# A helical minibinder against a bacterial monooxygenase

A tryptophan marks this site on a bacterial monooxygenase, joining nearby tyrosines to offer hydrogen bonds amid hydrophobic side chains. Our 85-residue minibinder lays its second helix across this surface, flanked by helices 1 and 3.

Target sequence: MITALVQFKLPQPITVEKAKEIFLSTAPRYRDIDGLIRKYYLLSENGEVAGGVYLWRSHEDAEKLYTDAWRNLIAEKYSAEPTVQYFASPVIVDNLVGNIITDA

Starting binder: SSEIYKQGEKILKKVEKEGEGLNESAKLILIDVLAEAFMAMDERYLADPNPENLTEEEINKYLDAFEKDAKDILEKAIKEQEAEQ

A model of the two together, with the target as the first chain:
């Protein structure tokens, strides 16, 4: 399992309350994406940086999204290029469900 | 919820439907970049000094700009898929 941390600077800061409204309207678009296990929508405390934490089944699945084409399109919409960092996520503790999830 | 979000969601659905024939990578890019473009439209709307008192015409300016962006994103996703073939 691979985590992608995606961040980009917003042109104008927004509040969490307004960000939630936008996030809820777009969240259905991420349902049933093959290889995407979880997405956390992110907003920094000062409202200036948005992004997402994406938990992918594999590097291959994540790389289908984070292409040069994707990067160029995101940069065109915002004042700065997005950042993408990959992390191995071999172990997940989920206390809401009460599970420890690991790669096979 | 405000009318701008309802109309913006209709634009998202329309453009995503037009992109249903894209390959897996192009569809992922379309979905994700459209979501970011919708967020950018909402930021411009919220930056207005008095968004609660905008006329229908003023609201439509934000929606028209978003629809143009959404169509441009779709075209670039199609072009990228074609370049891969």
């Amino acid at each position: 399992m691979i985590t992608a941390l995606v961040q980009f600077k917003l042109p104008q800061p927004i509040t969490v309350e307004k960000a939630k409204e936008i996030f809820l309207s777009t969240a259905p678009r991420y349902r049933d994406i093959d290889g995407l296990i979880r997405k956390y929508y992110l907003l920094s405390e000062n409202g200036e940086v948005a992004g997402g934490v994406y938990l992918w089944r594999s590097h291959e699945d994540a790389e289908k999204l984070y292409t040069d084409a994707w990067r160029n399109l995101i940069a065109e919409k915002y004042s700065a290029e997005p950042t993408v960092q990959y992390f191995a996520s071999p172990v997940i503790v989920d206390n809401l469900v009460g599970n420890i999830i690991t790669d096979a | 919820s405000s009318e701008i979000y309802k109309q913006g969601e209709k634009i998202l659905k329309k453009v995503e439907k037009e992109g249903e024939g894209l390959n897996e990578s192009a569809k992922l890019i379309l979905i994700d970049v459209l979501a970011e473009a919708f967020m950018a439209m909402d930021e411009r709307y919220l930056a207005d000094p008095n968004p609660e008192n905008l006329t229908e015409e003023e609201i439509n300016k934000y929606l028209d700009a978003f629809e143009k962006d959404a169509k441009d994103i779709l075209e670039k996703a199609i072009k990228e898929q074609e370049a891969e073939q």

The structures are models, and every verdict on binding comes from prediction, not measurement. Each mutant is built on the best design so far, the template, and compared with it. Substitutions are always in the binder and carry forward only when a mutant becomes the template.

## 1. E43R and D69Y

E43 on helix 2 rests against target L10 and I14, while D69 on helix 3 forms a salt bridge with target K77. The pair is computed to be strongly unfavorable, and no reliable pose emerges. Losing the bridge may contribute, but the two effects cannot be separated here.

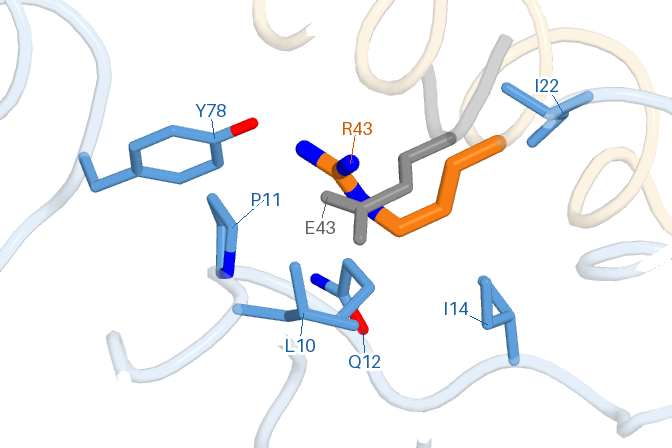
E43R laid onto the template's pose, with the old side chain gray, the new one orange and target residues, including L10 and I14, blue. Here and below, any dashes link polar atoms that lie close in one sampled model; only those that persist from model to model count as bonds in the text.

## 2. E16R

E16 on helix 1 lies against target R29 and pairs with its charge. This mutant is predicted to bind far more weakly. It cannot be placed with confidence; perhaps this particular template depends on the salt bridge to hold helix 1.

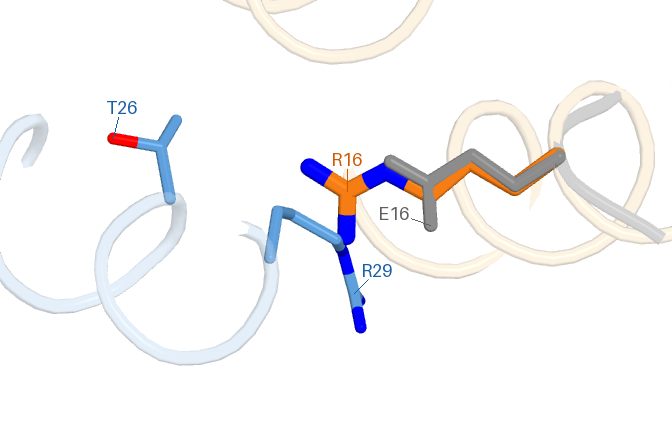
E16R laid onto the template's pose, beside target T26 and R29.

## 3. D69Q

Here D69, the salt-bridge partner of target K77, changes alone to a neutral amide. The calculation disfavors it. There is no dependable pose to inspect, but the result suggests that the negative charge matters.

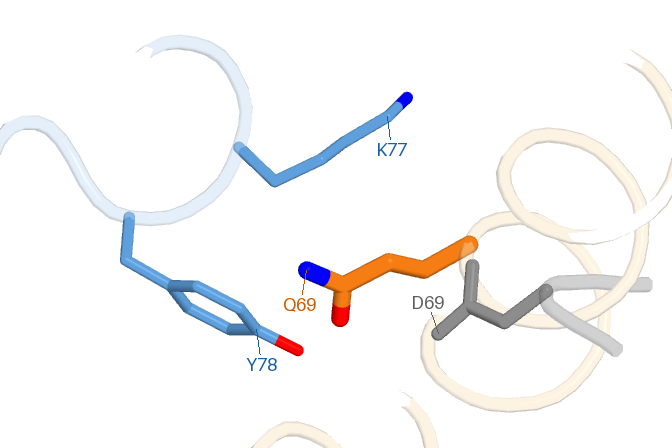
D69Q with target K77 and Y78.

## 4. Y5L

Y5, early in helix 1, leans on target E21. Leucine outperforms it in silico, and this mutant becomes the template. L5 only grazes target S25, while binder M39 loses target L10 and A50 and binder I73 loses target K77. These contacts do not explain the gain.

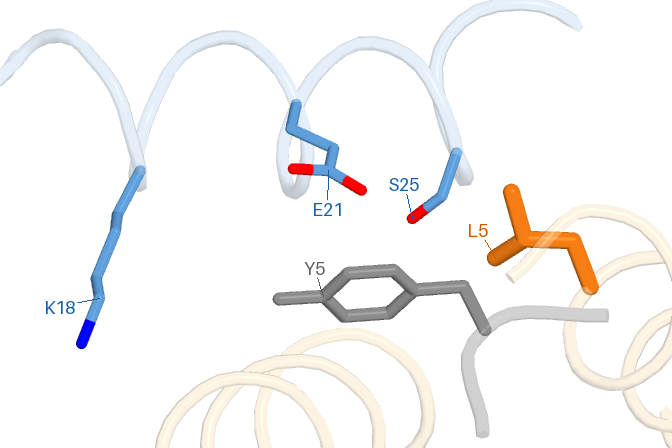
Y5L near target K18, E21 and S25.

## 5. L28F and L46V

Toward opposite ends of helix 2, L28 touches target I33 and K64, and L46 touches target I22. The double mutant underperforms badly in silico, leaving its pose uncertain. Phenylalanine may be too bulky, or valine too short and less suited to a helix; either could be responsible.

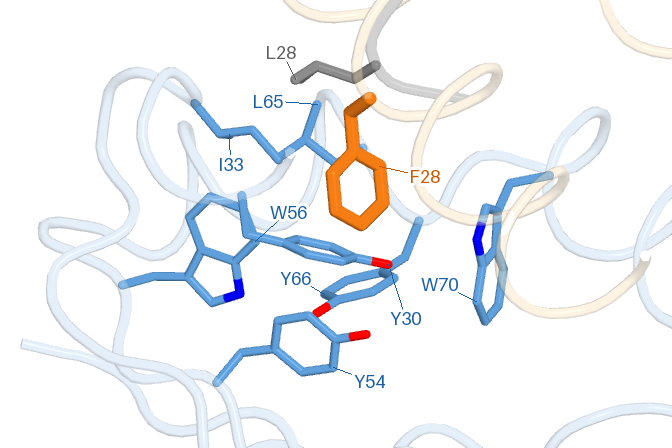
L28F among target Y30, I33, W56 and L65.

## 6. K13D

K13 on helix 1 makes only glancing contact with target R29. With the charge reversed, the binder is predicted to bind more tightly, and K13D joins the template. D13 forms a salt bridge with R29, binder E9 gains a hydrogen bond to target S25, and binder L28 reaches target W56. Replacing a like charge with an opposite one beside the arginine is the likely benefit.

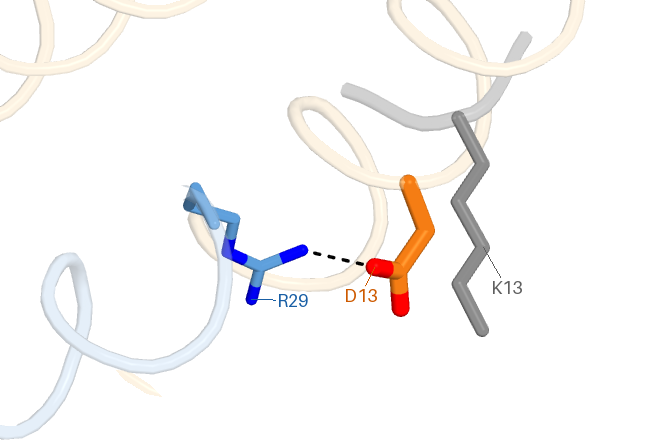
K13D beside target R29.

## 7. E16K

With D13 now nearby, E16 still lies against target R29 in a salt bridge. Lysine here is strongly disfavored by the calculation. No trustworthy pose results, though a plausible reading is that this template still relies on E16 despite the neighboring acid.

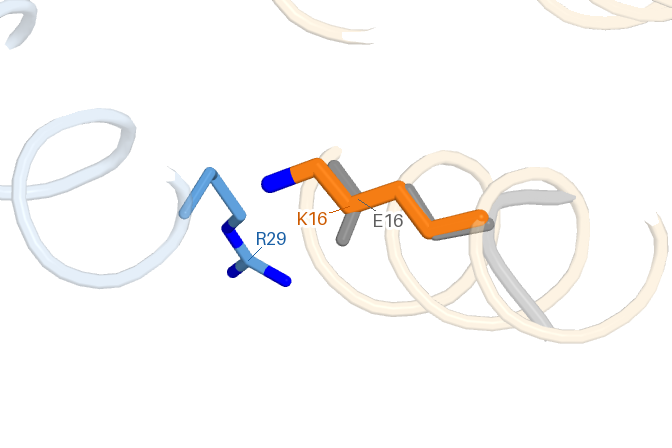
E16K laid onto the template's pose, next to target R29.

## 8. M39V

M39 extends from helix 2 into a hydrophobic patch of target L10, I14, I22 and F23. Valine is predicted to weaken binding. It keeps only I22, and elsewhere the salt bridge from binder D42 to target K18 disappears, as do the contacts of binder L28 and I31 with target W56 and Y30, respectively. Such scattered losses suggest that the β-branched side chain disturbs how the helix sits, which may matter more than its shorter reach.

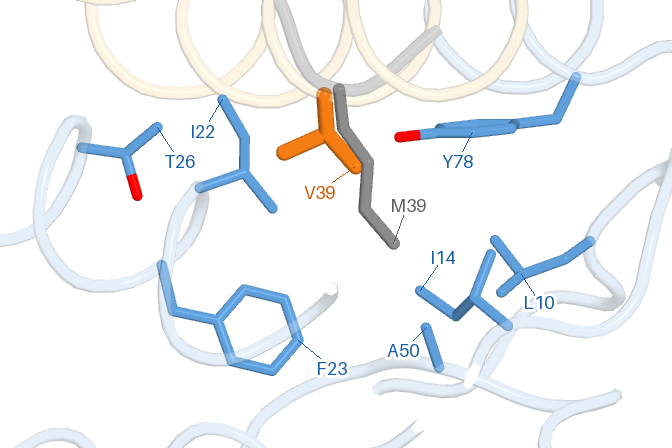
M39V with target L10, I14, I22 and F23.

## 9. D42Y and A77L

D42 on helix 2 bridges to target K18 and touches I22; A77 on helix 3 has no consistent target contact. Together the substitutions are computed to be favorable, and both enter the template. Y42 keeps I22 and trades the bridge for a hydrogen bond to target E21, while L77 meets target L73.

Binder I29 and L46 also gain target L65 and I14, respectively, although binder E16, K76 and E80 lose some packing. Added hydrophobic burial probably helps, but neither substitution can be credited alone.

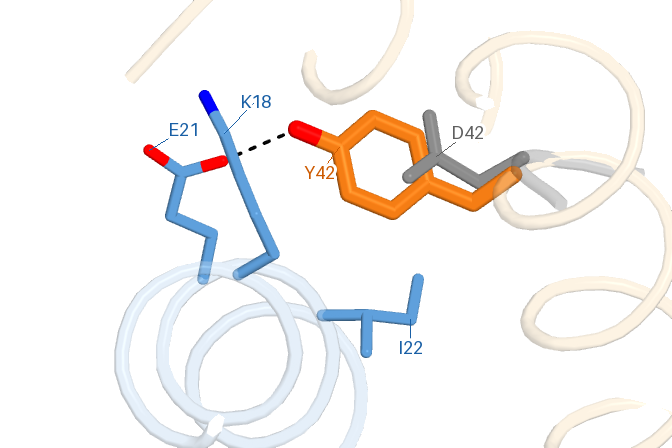
D42Y with target K18, E21 and I22.

## 10. I29V

I29 on helix 2 nestles against target L65, T67 and W70. Predicted binding is essentially unchanged, so the template keeps isoleucine. V29 gives up T67 but retains L65 and W70, which appear to be enough.

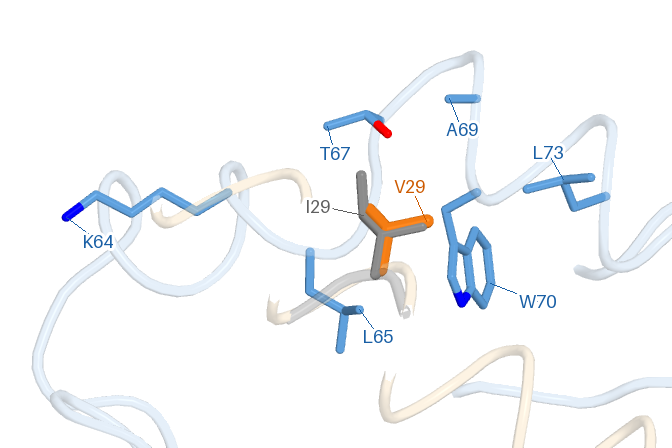
I29V near target L65, T67 and W70.

## 11. A47H

A47, late in helix 2, just brushes Q12 in a target loop. The calculation has no clear preference, and alanine stays. H47 lies against Q12 and hydrogen-bonds to the backbone of target P13. Binder E43 gains target I14 as binder L46 loses it, so the changes at this edge may amount to little.

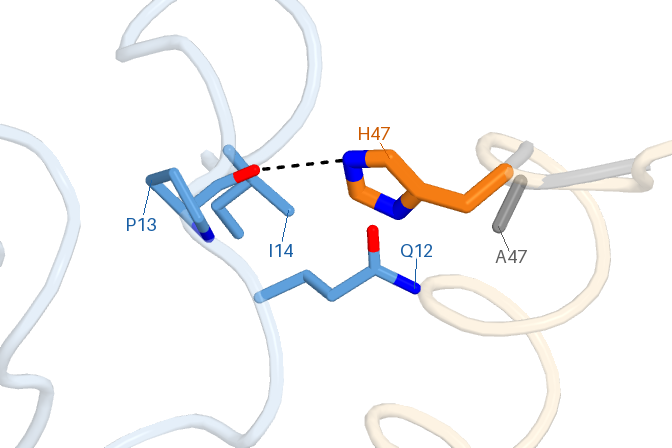
A47H beside target Q12, P13 and I14.

## 12. M39G and I73M

M39 contacts target L10, I14, I22 and F23, and I73 on helix 3 lies against target K77. This mutant performs about as well as the template in silico and is not adopted. G39 scarcely reaches I22, M73 shifts to target L73, and binder Y42 adds packing against target E21. Either the methionine at 39 is dispensable here or the other changes compensate.

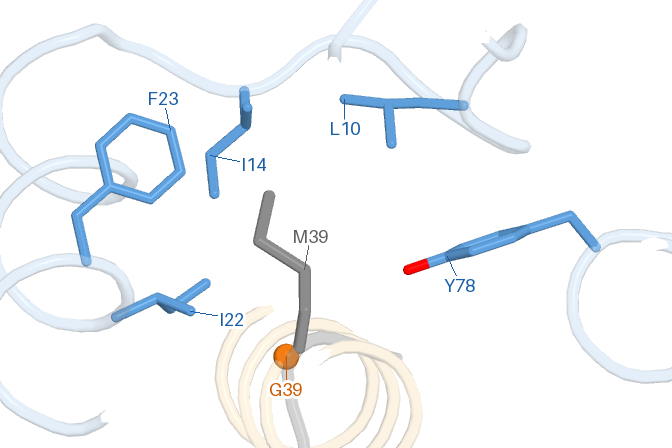
M39G with target L10, I14, I22 and F23.

## 13. M39Q

Now M39 alone changes, presenting a polar side chain of similar length to the same hydrophobic patch. The substitution is computed to be roughly neutral, and the template stands. Q39 touches only target I22, just as valine did. The wider methionine contacts therefore seem optional, and valine's penalty may reflect its branching or its different template.

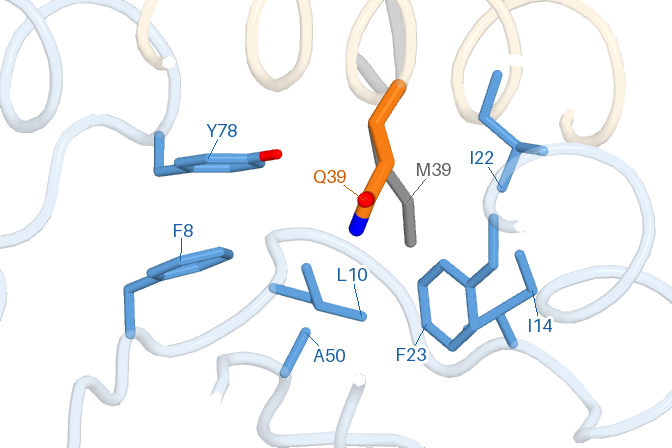
M39Q among target L10, I22, F23 and Y78.

## 14. I31K and D32Y

In the middle of helix 2, I31 contacts target R29, Y30 and I33, while D32 hydrogen-bonds to target Y30, Y54 and W70 and touches L65. The combination is predicted to weaken binding severely, with no credible pose. Tyrosine is unlikely to reproduce the compact carboxylate's network, and lysine would put positive charge near R29. Either might account for the loss.

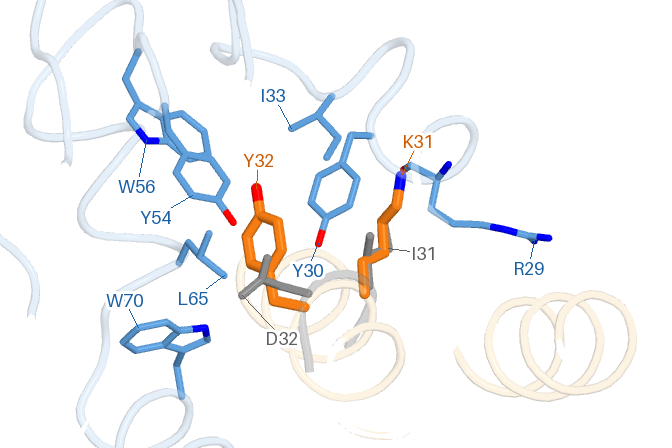
I31K and D32Y laid onto the template's pose, with target R29, Y30, Y54 and W70.

## 15. E9F

E9 on helix 1 touches and hydrogen-bonds to target S25, and also has a backbone hydrogen bond with target R29. The mutant underperforms in silico. F9 keeps the backbone bond and lies against both residues, but the bond to S25 is gone, and binder M39 loses target L10 and F23. Aromatic packing is apparently a poor exchange for the polar interaction.

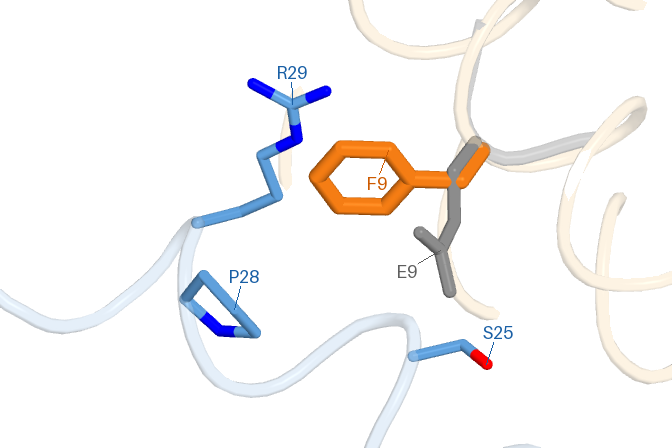
E9F with target S25, P28 and R29.

## 16. A35L

A35 on helix 2 sits against target T26 and Y30. Leucine is computed to be highly unfavorable. It keeps both contacts and reaches target Y41, but binder F38 loses target S25 and binder M39 loses target L10 and I14. The larger side chain probably wedges the helix away from a surface that alanine lets it approach closely.

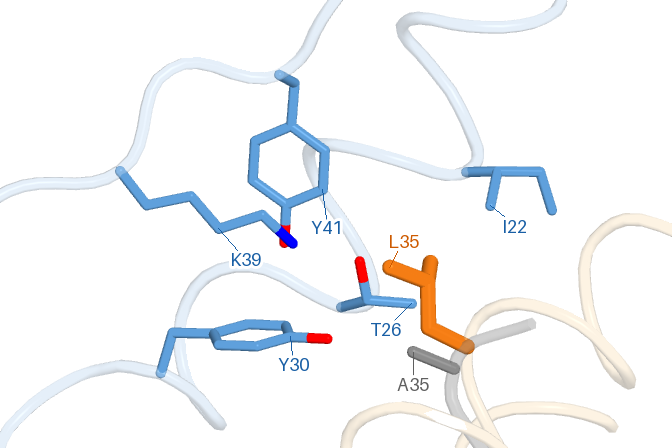
A35L among target T26, Y30 and Y41.

## 17. E80R

E80, late in helix 3, skims target A69. Reversing its charge makes little difference to predicted binding, and glutamate is retained. R80 settles against A69, but this peripheral contact seems to count for little.

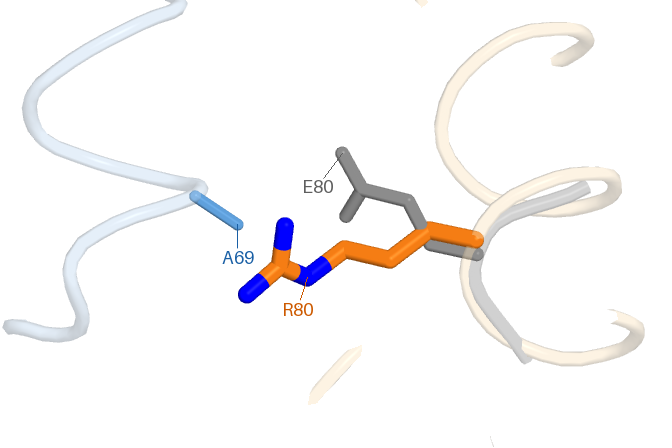
E80R beside target A69.

## 18. E24D

E24, early in helix 2, rests on target K64 in a salt bridge, but also lies near the like charge of target D34. The mutant ties with the template in silico and is not carried forward. The shorter D24 has no persistent target contact, so lost attraction and relieved repulsion may cancel.

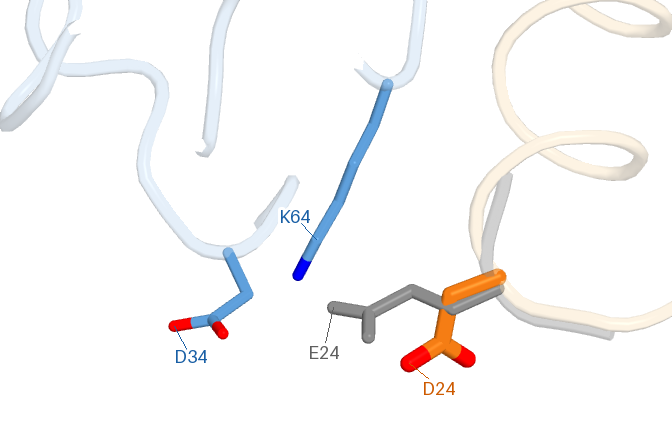
E24D with target D34 and K64.

## 19. E16R

In the present template, E16 keeps its salt bridge to target R29 but no longer packs against it. Arginine leaves predicted binding about the same, and the template is unchanged. R16 makes only slight contact with R29, while binder E9 gains packing there.

The same substitution was strongly disfavored in mutant 2, so context matters. D13 may help cover the loss, yet it did not rescue E16K; the arrival of Y42 and L77 may also have made E16 less necessary.

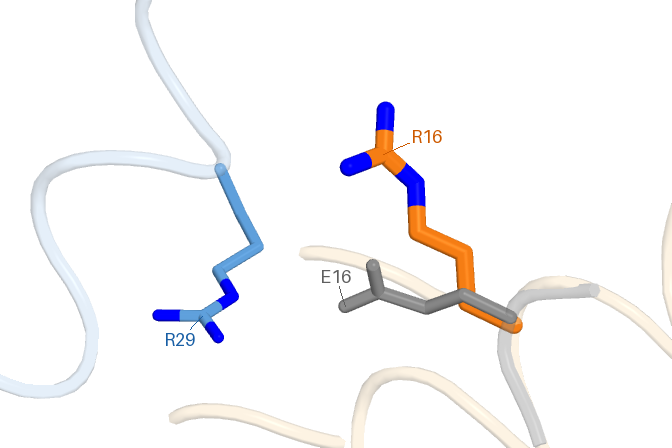
E16R next to target R29.

## The resulting design

The best design overall is mutant 9, which carries Y5L, K13D, D42Y and A77L. It is predicted to bind far more tightly than the start, with a confidently modelled interface.

Final binder: SSEILKQGEKILDKVEKEGEGLNESAKLILIDVLAEAFMAMYERYLADPNPENLTEEEINKYLDAFEKDAKDILEKLIKEQEAEQ

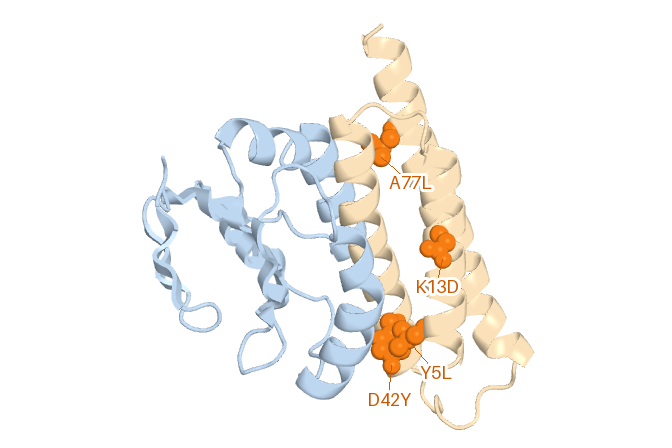
The whole final complex, with the target pale blue, the binder pale orange and side chains that differ from the start as orange spheres.

## What this target wants

The predictions favor a closely seated helix 2, with a small residue at binder position 35 and an aspartate at 32 facing target Y30, Y54 and W70. Hydrophobic L28, I29 and I31 surround that aspartate, and valine also serves at 29. The evidence for 28, 31 and 32 comes only from double mutants. Binder V33, E36 and F38 extend the modelled interface but were never varied.

On the flanks, the calculation favors acids at binder positions 13 and 69, opposite target R29 and K77, and a hydrogen-bonding glutamate at 9 for target S25. Glutamate is also the safest choice at 16, though its importance depends on the template. Tyrosine at 42 and leucine at 77 are favored as a pair, against target I22 and L73, and leucine is preferred to tyrosine at 5 for no evident structural reason.

Binder positions 24, 47 and 80 tolerate the substitutions tried, and 39 accepts glutamine. The predictions argue against bulk at 35, valine at 39, phenylalanine at 9 and loss of the charge at 69, and they call for caution with positive charge near target R29.